User: Here are a target, an NlpC/P60 domain-containing protein from Bacteria candidate phyla, and a minibinder.

Target: MRKTVYFLLIFLFIFSGCVSPQKRGISNVRKGIVSDAKKYIGVKYKYGGTDPNGFDCSGFVQFVYRKNGIIIPRTVSEMEKVAVRVKNPKIGDIVTFSDPLHVGILIGGNKFIHSSSSRGVVIDKLSEKWYKNKIRGYFTFFF

Starting design: DEERERLLEAERERMLRRLRRMKRAGASRDELFFFVQRALTYFYERASDEFTRRAYRRAVRVARA

Here is the predicted structure of the unmutated complex.
């Protein structure tokens, strides 16, 4: 009984002291964005959609960022205005396209993940003819 | 409503002043980034989308200056 009570008290104090929140570095946030984005592959496209019942292109990006604690604008045009344009993006950064205005999340290896109007959430290659010639820019919310 | 808007503007200016102070003190890029994200979460919960977007642009400008 005495050892059990002492163990429980020590356990409670140690456990309480060990519950300090771990700080996430930006690199880990970027990895979390990529990992979380992939979990929604196959979710249908929905105009105006912002949750797993269906996403539009910017609603998907905003949702994934929000799951990782990052607030970003709702629309592609506003994302481009708030984010910083970069030549050499990193994973988790965004890519935007014209005709129609569209956005995806860069996941490395010449690839991006996005909510396609015809295929829902999928991975595509930046080098594909349809996408390559329509890139508006690369942008980061990580400064 | 006018009072609420003045309070939000004051909070935004306090955030920007603290951000500048953190920069002068040599805060890391990660520290600046996560401070800004906490402040934006406050505004996201209490302010219009337009107010929050403007606060974000100003914070990014200050942090990257």
């Amino acid at each position: 009984m005495r050892k059990t009570v002492y163990f429980l008290l020590i356990f409670l104090f140690i456990f309480s002291g060990c519950v300090s929140p771990q700080k996430r570095g930006i690199s880990n946030v970027r990895k979390g964005i990529v990992s979380d984005a992939k979990k929604y592959i196959g979710v249908k496209y929905k105009y105006g959609g912002t949750d797993p019942n269906g996403f539009d292109c910017s609603g998907f990006v905003q949702f994934v960022y929000r799951k990782n604690g990052i607030i970003i604008p709702r629309t592609v045009s506003e994302m481009e205005k708030v984010a910083v344009r970069v030549k050499n993006p990193k994973i988790g950064d965004i890519v935007t396209f014209s005709d129609p205005l569209h956005v995806g999340i860069l996941i490395g290896g010449n690839k991006f993940i996005h909510s396609s109007s015809s295929r829902g959430v999928v991975i595509d290659k930046l080098s594909e003819k349809w996408y390559k010639n329509k890139i508006r820019g690369y942008f980061t919310f990580f400064f | 409503d006018e009072e609420r808007e003045r309070l939000l503007e004051a909070e935004r200016e306090r955030m920007l002043r603290r951000l500048r102070r953190m920069k002068r003190a040599g805060a890391s890029r990660d520290e600046l980034f996560f401070f800004v994200q906490r402040a934006l979460t406050y505004f996201y919960e209490r302010a219009s989308d337009e107010f929050t977007r403007r606060a974000y642009r100003r914070a990014v400008r200050v942090a990257r200056a």

How does the binder sit?

Reply: On its second and third helices. From helix 2, Phe33 and Phe34 cover a patch including target Ile26, Val29 and Ile70, while Gln37 hydrogen-bonds to the backbone of target Ile71. From helix 3, Arg53 forms a salt bridge with target Glu78, and Tyr56 meets target Val82. Both helices touch the target's terminal Phe143. All structures and outcomes here are computed, not measured.

User: What does R29F/A63L do?

Reply: It scores below the start, with no reliable pose. Both binder positions touched target Phe143, and phenylalanine cannot make Arg29's side-chain hydrogen bond to that backbone, which may matter.

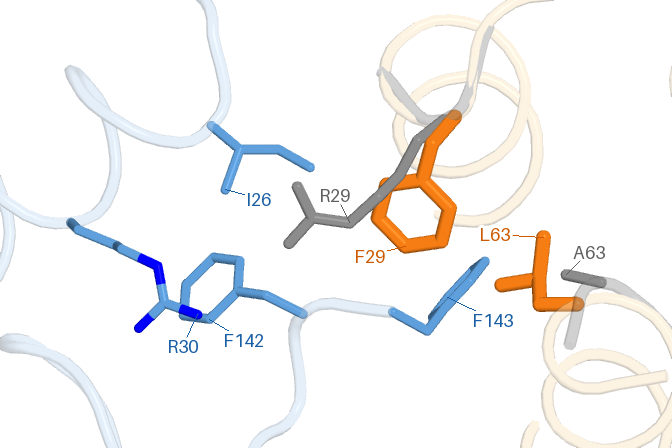
R29F/A63L overlaid on the starting pose near target Arg30 and Phe143, with old side chains gray, new ones orange and target residues blue. Throughout, dashed lines are the polar contacts of just the one model drawn; the text counts only contacts that most of the models share.

User: And L32H/F34L/R64H?

Reply: It ranks lower, its placement uncertain. Binder Phe34 lay against target Arg24, Gly25 and Val29, a stretch leucine may cover less well.

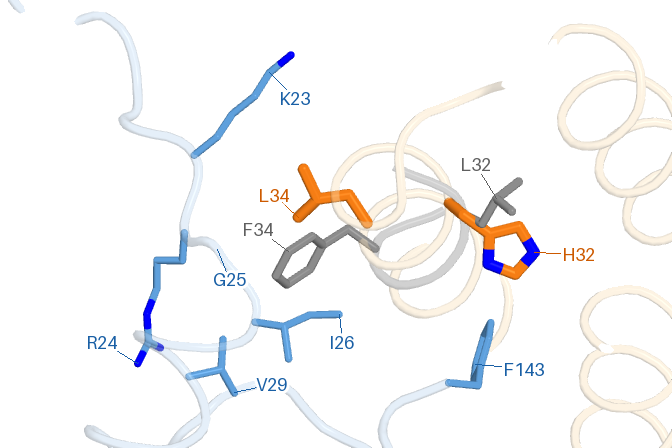
F34L and L32H overlaid near target Arg24, Val29 and Phe143.

User: R29F/V60L/R64V?

Reply: This mutant is predicted to be strongly deleterious. All three original side chains contacted target Phe143, but without a dependable pose the cause is unclear.

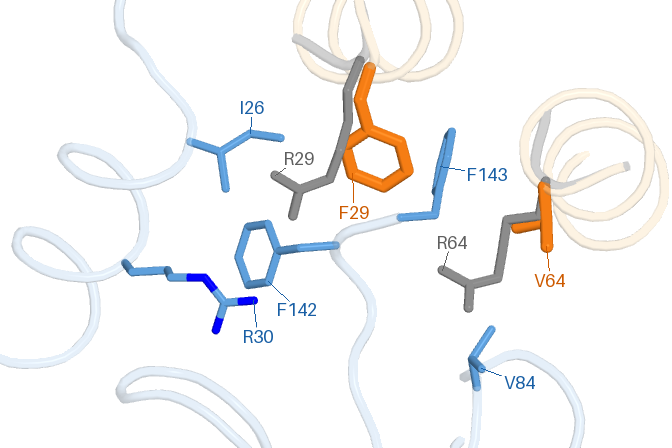
R29F and R64V overlaid near target Val84 and Phe143.

User: F34Q/V36I/Y56F?

Reply: It is predicted to destabilize the complex, and no pose is trustworthy. The other substitutions are conservative, so I suspect polar glutamine replacing the binder's Phe34 ring.

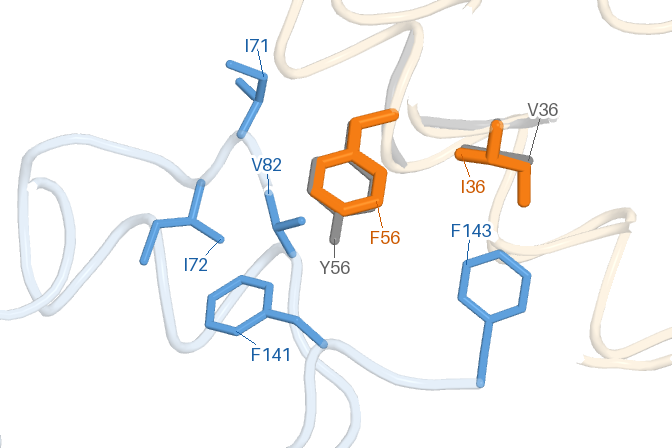
Y56F and V36I overlaid near target Val82, Phe141 and Phe143.

User: D30L/L32P/Y44F?

Reply: It scores far below the start, with no settled pose. Binder Asp30 touched target Ile26, and Tyr44 touched target Ile71, but the likelier problem is proline disrupting helix 2.

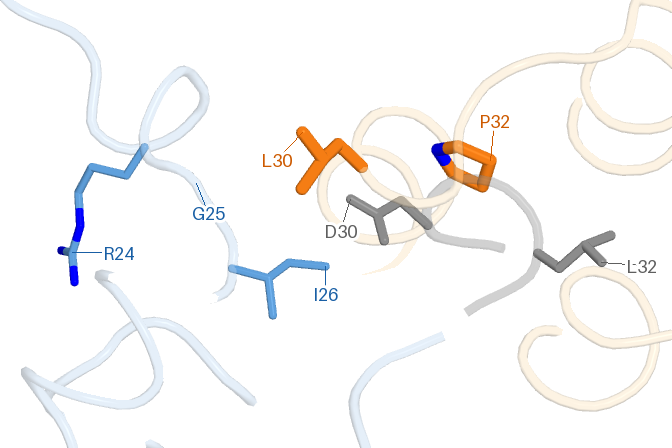
D30L and L32P near target Arg24, Gly25 and Ile26.

User: R53V/R57L/A63L?

Reply: It ranks far higher and becomes the current lead. Binder Val53 gives up the salt bridge but still touches target Glu78. Leu57 adds target Lys81 to its Val82 contact, and Leu63 stays on target Phe143. The pose shifts, bringing binder Tyr56 onto target Pro73. Compact nonpolar side chains may suit this target helix better than flexible arginines, though no substitution is isolated.

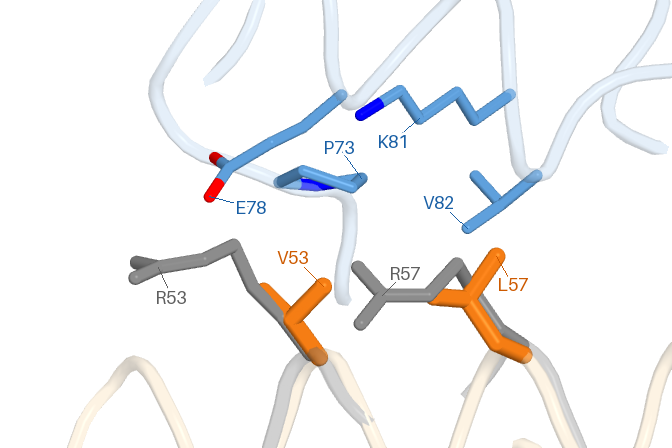
R53V and R57L against target Glu78, Lys81 and Val82.

User: From that lead, R14L/F33W/Y42G?

Reply: The prediction is strongly deleterious. Binder positions 14 and 42 lose their contacts with target Phe11 and Ile10. Trp33 adds a hydrogen bond to the backbone of target Phe141, but the pose shifts and binder Gln37 leaves target Ile70 and Ile71.

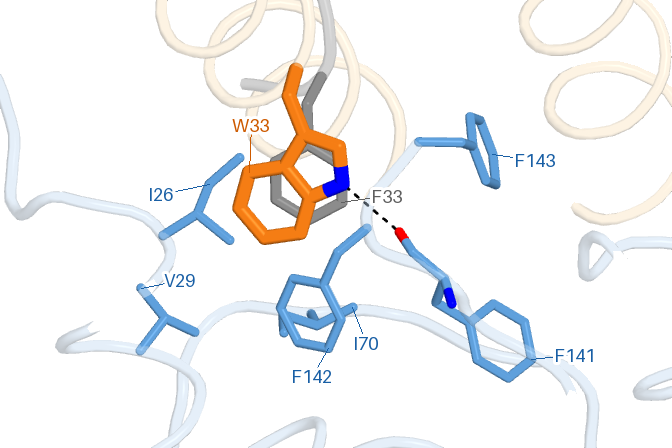
F33W among target Ile26, Ile70, Phe141 and Phe142.

User: L7M/F33L/L63I?

Reply: It ranks far lower, lacking a reliable pose. Binder Phe33 sat among target Ile26, Ile70 and Phe142, a space leucine may underfill. Isoleucine at 63 might also fit differently against target Phe143.

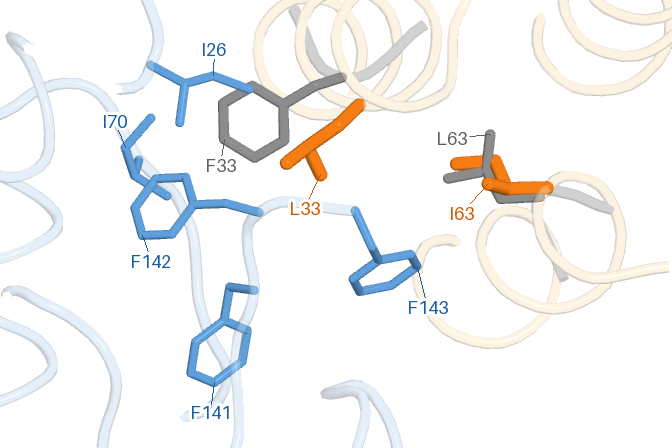
F33L and L63I overlaid near target Ile26, Ile70 and Phe143.

User: Y44F/D49R/T52F?

Reply: This is predicted to stabilize the complex and is carried forward. Binder position 49, previously without a steady contact, now forms a salt bridge with target Glu78. Thr52 only grazed target Ile71, whereas Phe52 spans Ile71, Ile72 and Pro73. Binder Phe44 stays on Ile71. Complementary charge and fuller coverage of this nonpolar loop plausibly both help.

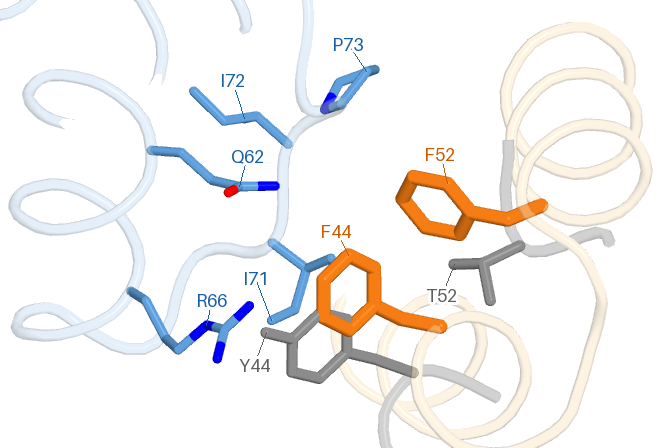
Y44F and T52F beside target Ile71, Ile72 and Pro73.

User: D30E/F52L/V60S?

Reply: It is predicted to be neutral, so the current lead stays. Binder Glu30 keeps aspartate's backbone hydrogen bond to target Ile26, and Ser60 still touches target Phe143. Leu52 loses target Ile72 and Pro73, perhaps offset by binder Tyr56 hydrogen-bonding to the backbone of target Ile71.

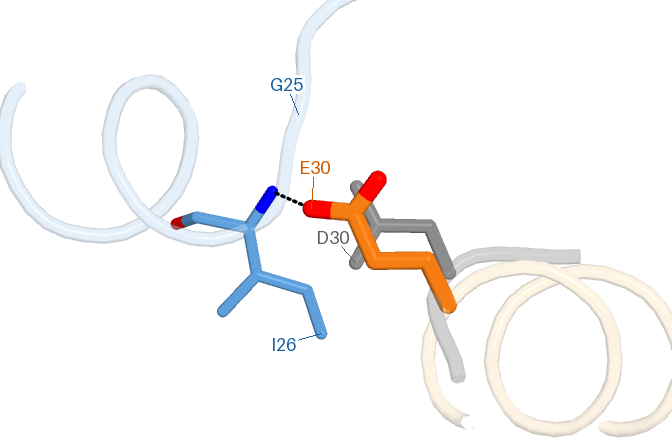
D30E beside target Gly25 and Ile26.

User: F44I/R49K/Y56K?

Reply: It scores far below the current lead and cannot be placed with confidence. Lys49 retains the positive charge, but the binder loses rings that covered target Ile71, Pro73 and Val82, nonpolar surface that probably suits Lys56 poorly.

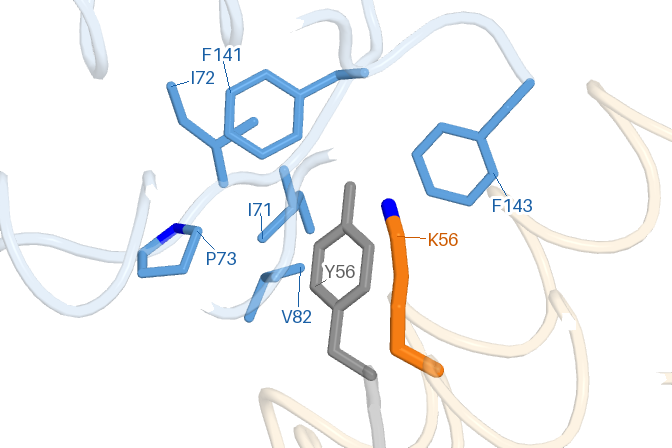
Y56K near target Pro73 and Val82.

User: R29E/L40F?

Reply: It is predicted to destabilize the complex greatly. Binder position 29 moves from target Phe143 to Ile26, and neighboring Asp30 loses its hydrogen bond. Phe40, like leucine, only brushes target Ile71. An acid may be unwelcome near the target's carboxyl terminus.

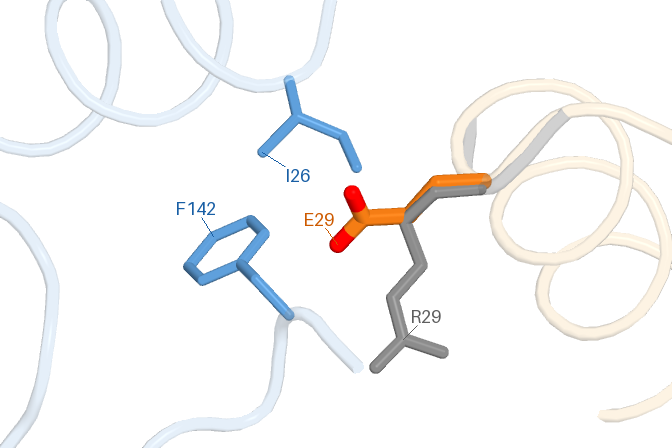
R29E near target Ile26 and Phe142.

User: L57I/R64L?

Reply: It ranks about level, and the current lead is kept. Binder Ile57 sits more loosely on target Lys81 and Val82, while Leu64 touches target Val84 as arginine did, suggesting that contact needs no charge.

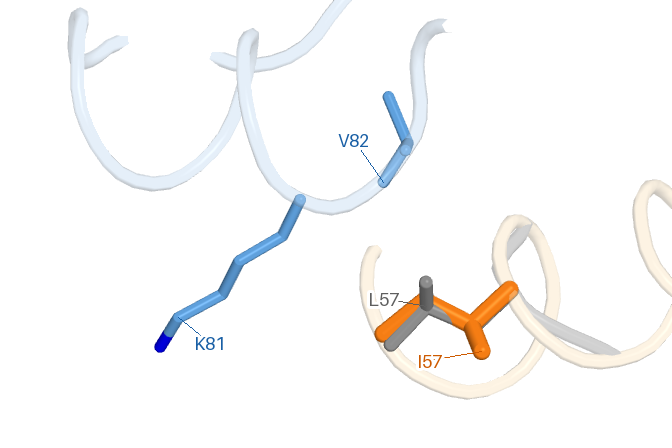
L57I beside target Lys81 and Val82.

User: F33W/F34Y/F44W?

Reply: It ranks far lower. Binder Trp44 stays on target Ile71, but Tyr34 leaves target Gly25 and Val29 for Gln22 and a hydrogen bond to the Arg24 backbone. As in the earlier Trp33 mutant, binder Gln37 loses target Ile70 and Ile71, so the larger ring may dislodge it.

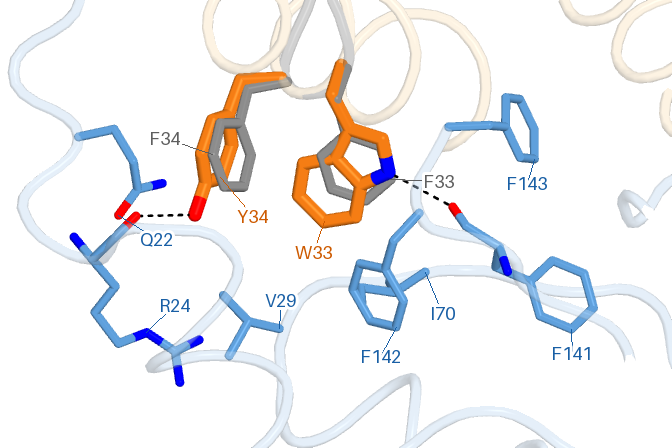
F33W and F34Y near target Arg24, Ile70 and Phe141.

User: F44L/R64E?

Reply: The pair is predicted to be strongly deleterious. Both positions keep their partners, target Ile71 and Val84, yet binder Phe52 slips off target Ile72 and Pro73, and Leu57 off target Lys81. The contacts do not reveal which substitution is responsible.

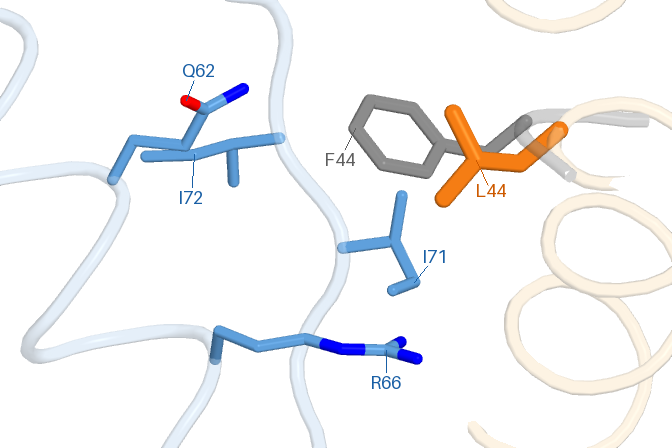
F44L near target Ile71 and Ile72.

User: R29W/F34S/Y56L?

Reply: It scores far below the current lead, in a different pose. Binder Trp29 has no lasting contact, Ser34 relocates to target Gly69 and Ile71, and Leu56 to target Ile10. Removing rings from both helices probably unseats the binder.

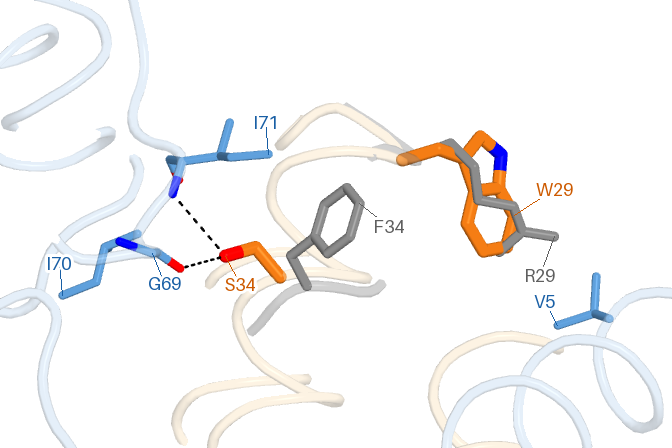
F34S and R29W with target Gly69, Ile70 and Ile71.

User: D30E/V60G?

Reply: It is predicted to be beneficial and takes the lead. The longer binder Glu30 keeps the hydrogen bond to target Ile26 and also reaches Gly25, while Gly60 scarcely meets target Phe143. Binder Arg49 gains target Arg74, and Tyr56 hydrogen-bonds to the backbone of target Ile71. Less bulk at 60 may let helix 3 settle, but D30E also appeared in a neutral mutant, and neither substitution is tested alone.

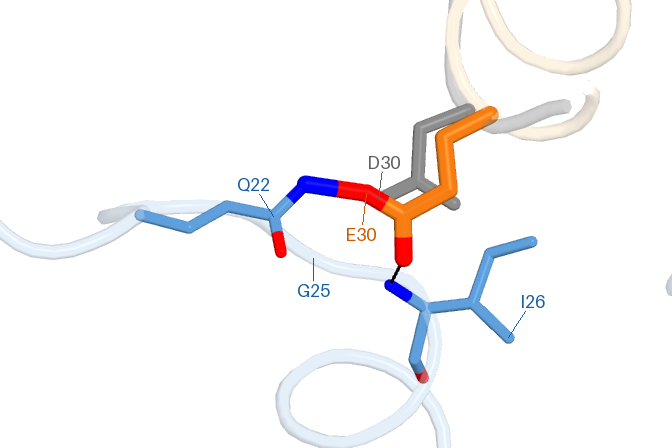
D30E beside target Gln22, Gly25 and Ile26.

User: Which design is best overall?

Reply: That one, carrying D30E/Y44F/D49R/T52F/R53V/R57L/V60G/A63L. It ranks far above the start, with a confidently predicted interface.

Final design: DEERERLLEAERERMLRRLRRMKRAGASREELFFFVQRALTYFFERASREFFVRAYLRAGRVLRA

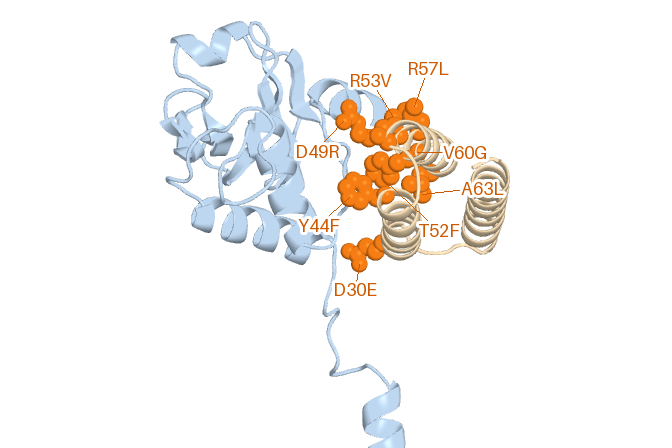
The final complex, with the target pale blue, the binder pale orange and changed side chains as orange spheres.

User: What does this target want from a binder?

Reply: The predictions favor nonpolar coverage supported by a few polar contacts. On binder helix 2, they favor phenylalanine at 33 and 34 over target Ile26, Val29 and Ile70, an acid at 30 bonding to the Ile26 backbone, and Gln37 bonding to the Ile71 backbone. Binder Phe44, Phe52 and Tyr56 cover the target's Ile71 to Pro73 loop, though leucine at 52 appears tolerable.

Binder Arg49 and Glu45 pair with target Glu78 and Arg66, respectively. Along helix 3, the favored pattern continues with aliphatic side chains at 53 and 57 against target Glu78, Lys81 and Val82, little bulk at 60, and leucine at 63 on target Phe143.

Since substitutions always come in groups, the cautions are inferences: avoid replacing binder Arg29, Phe33 or Phe34, removing the rings at 44 or 56, or putting proline in helix 2.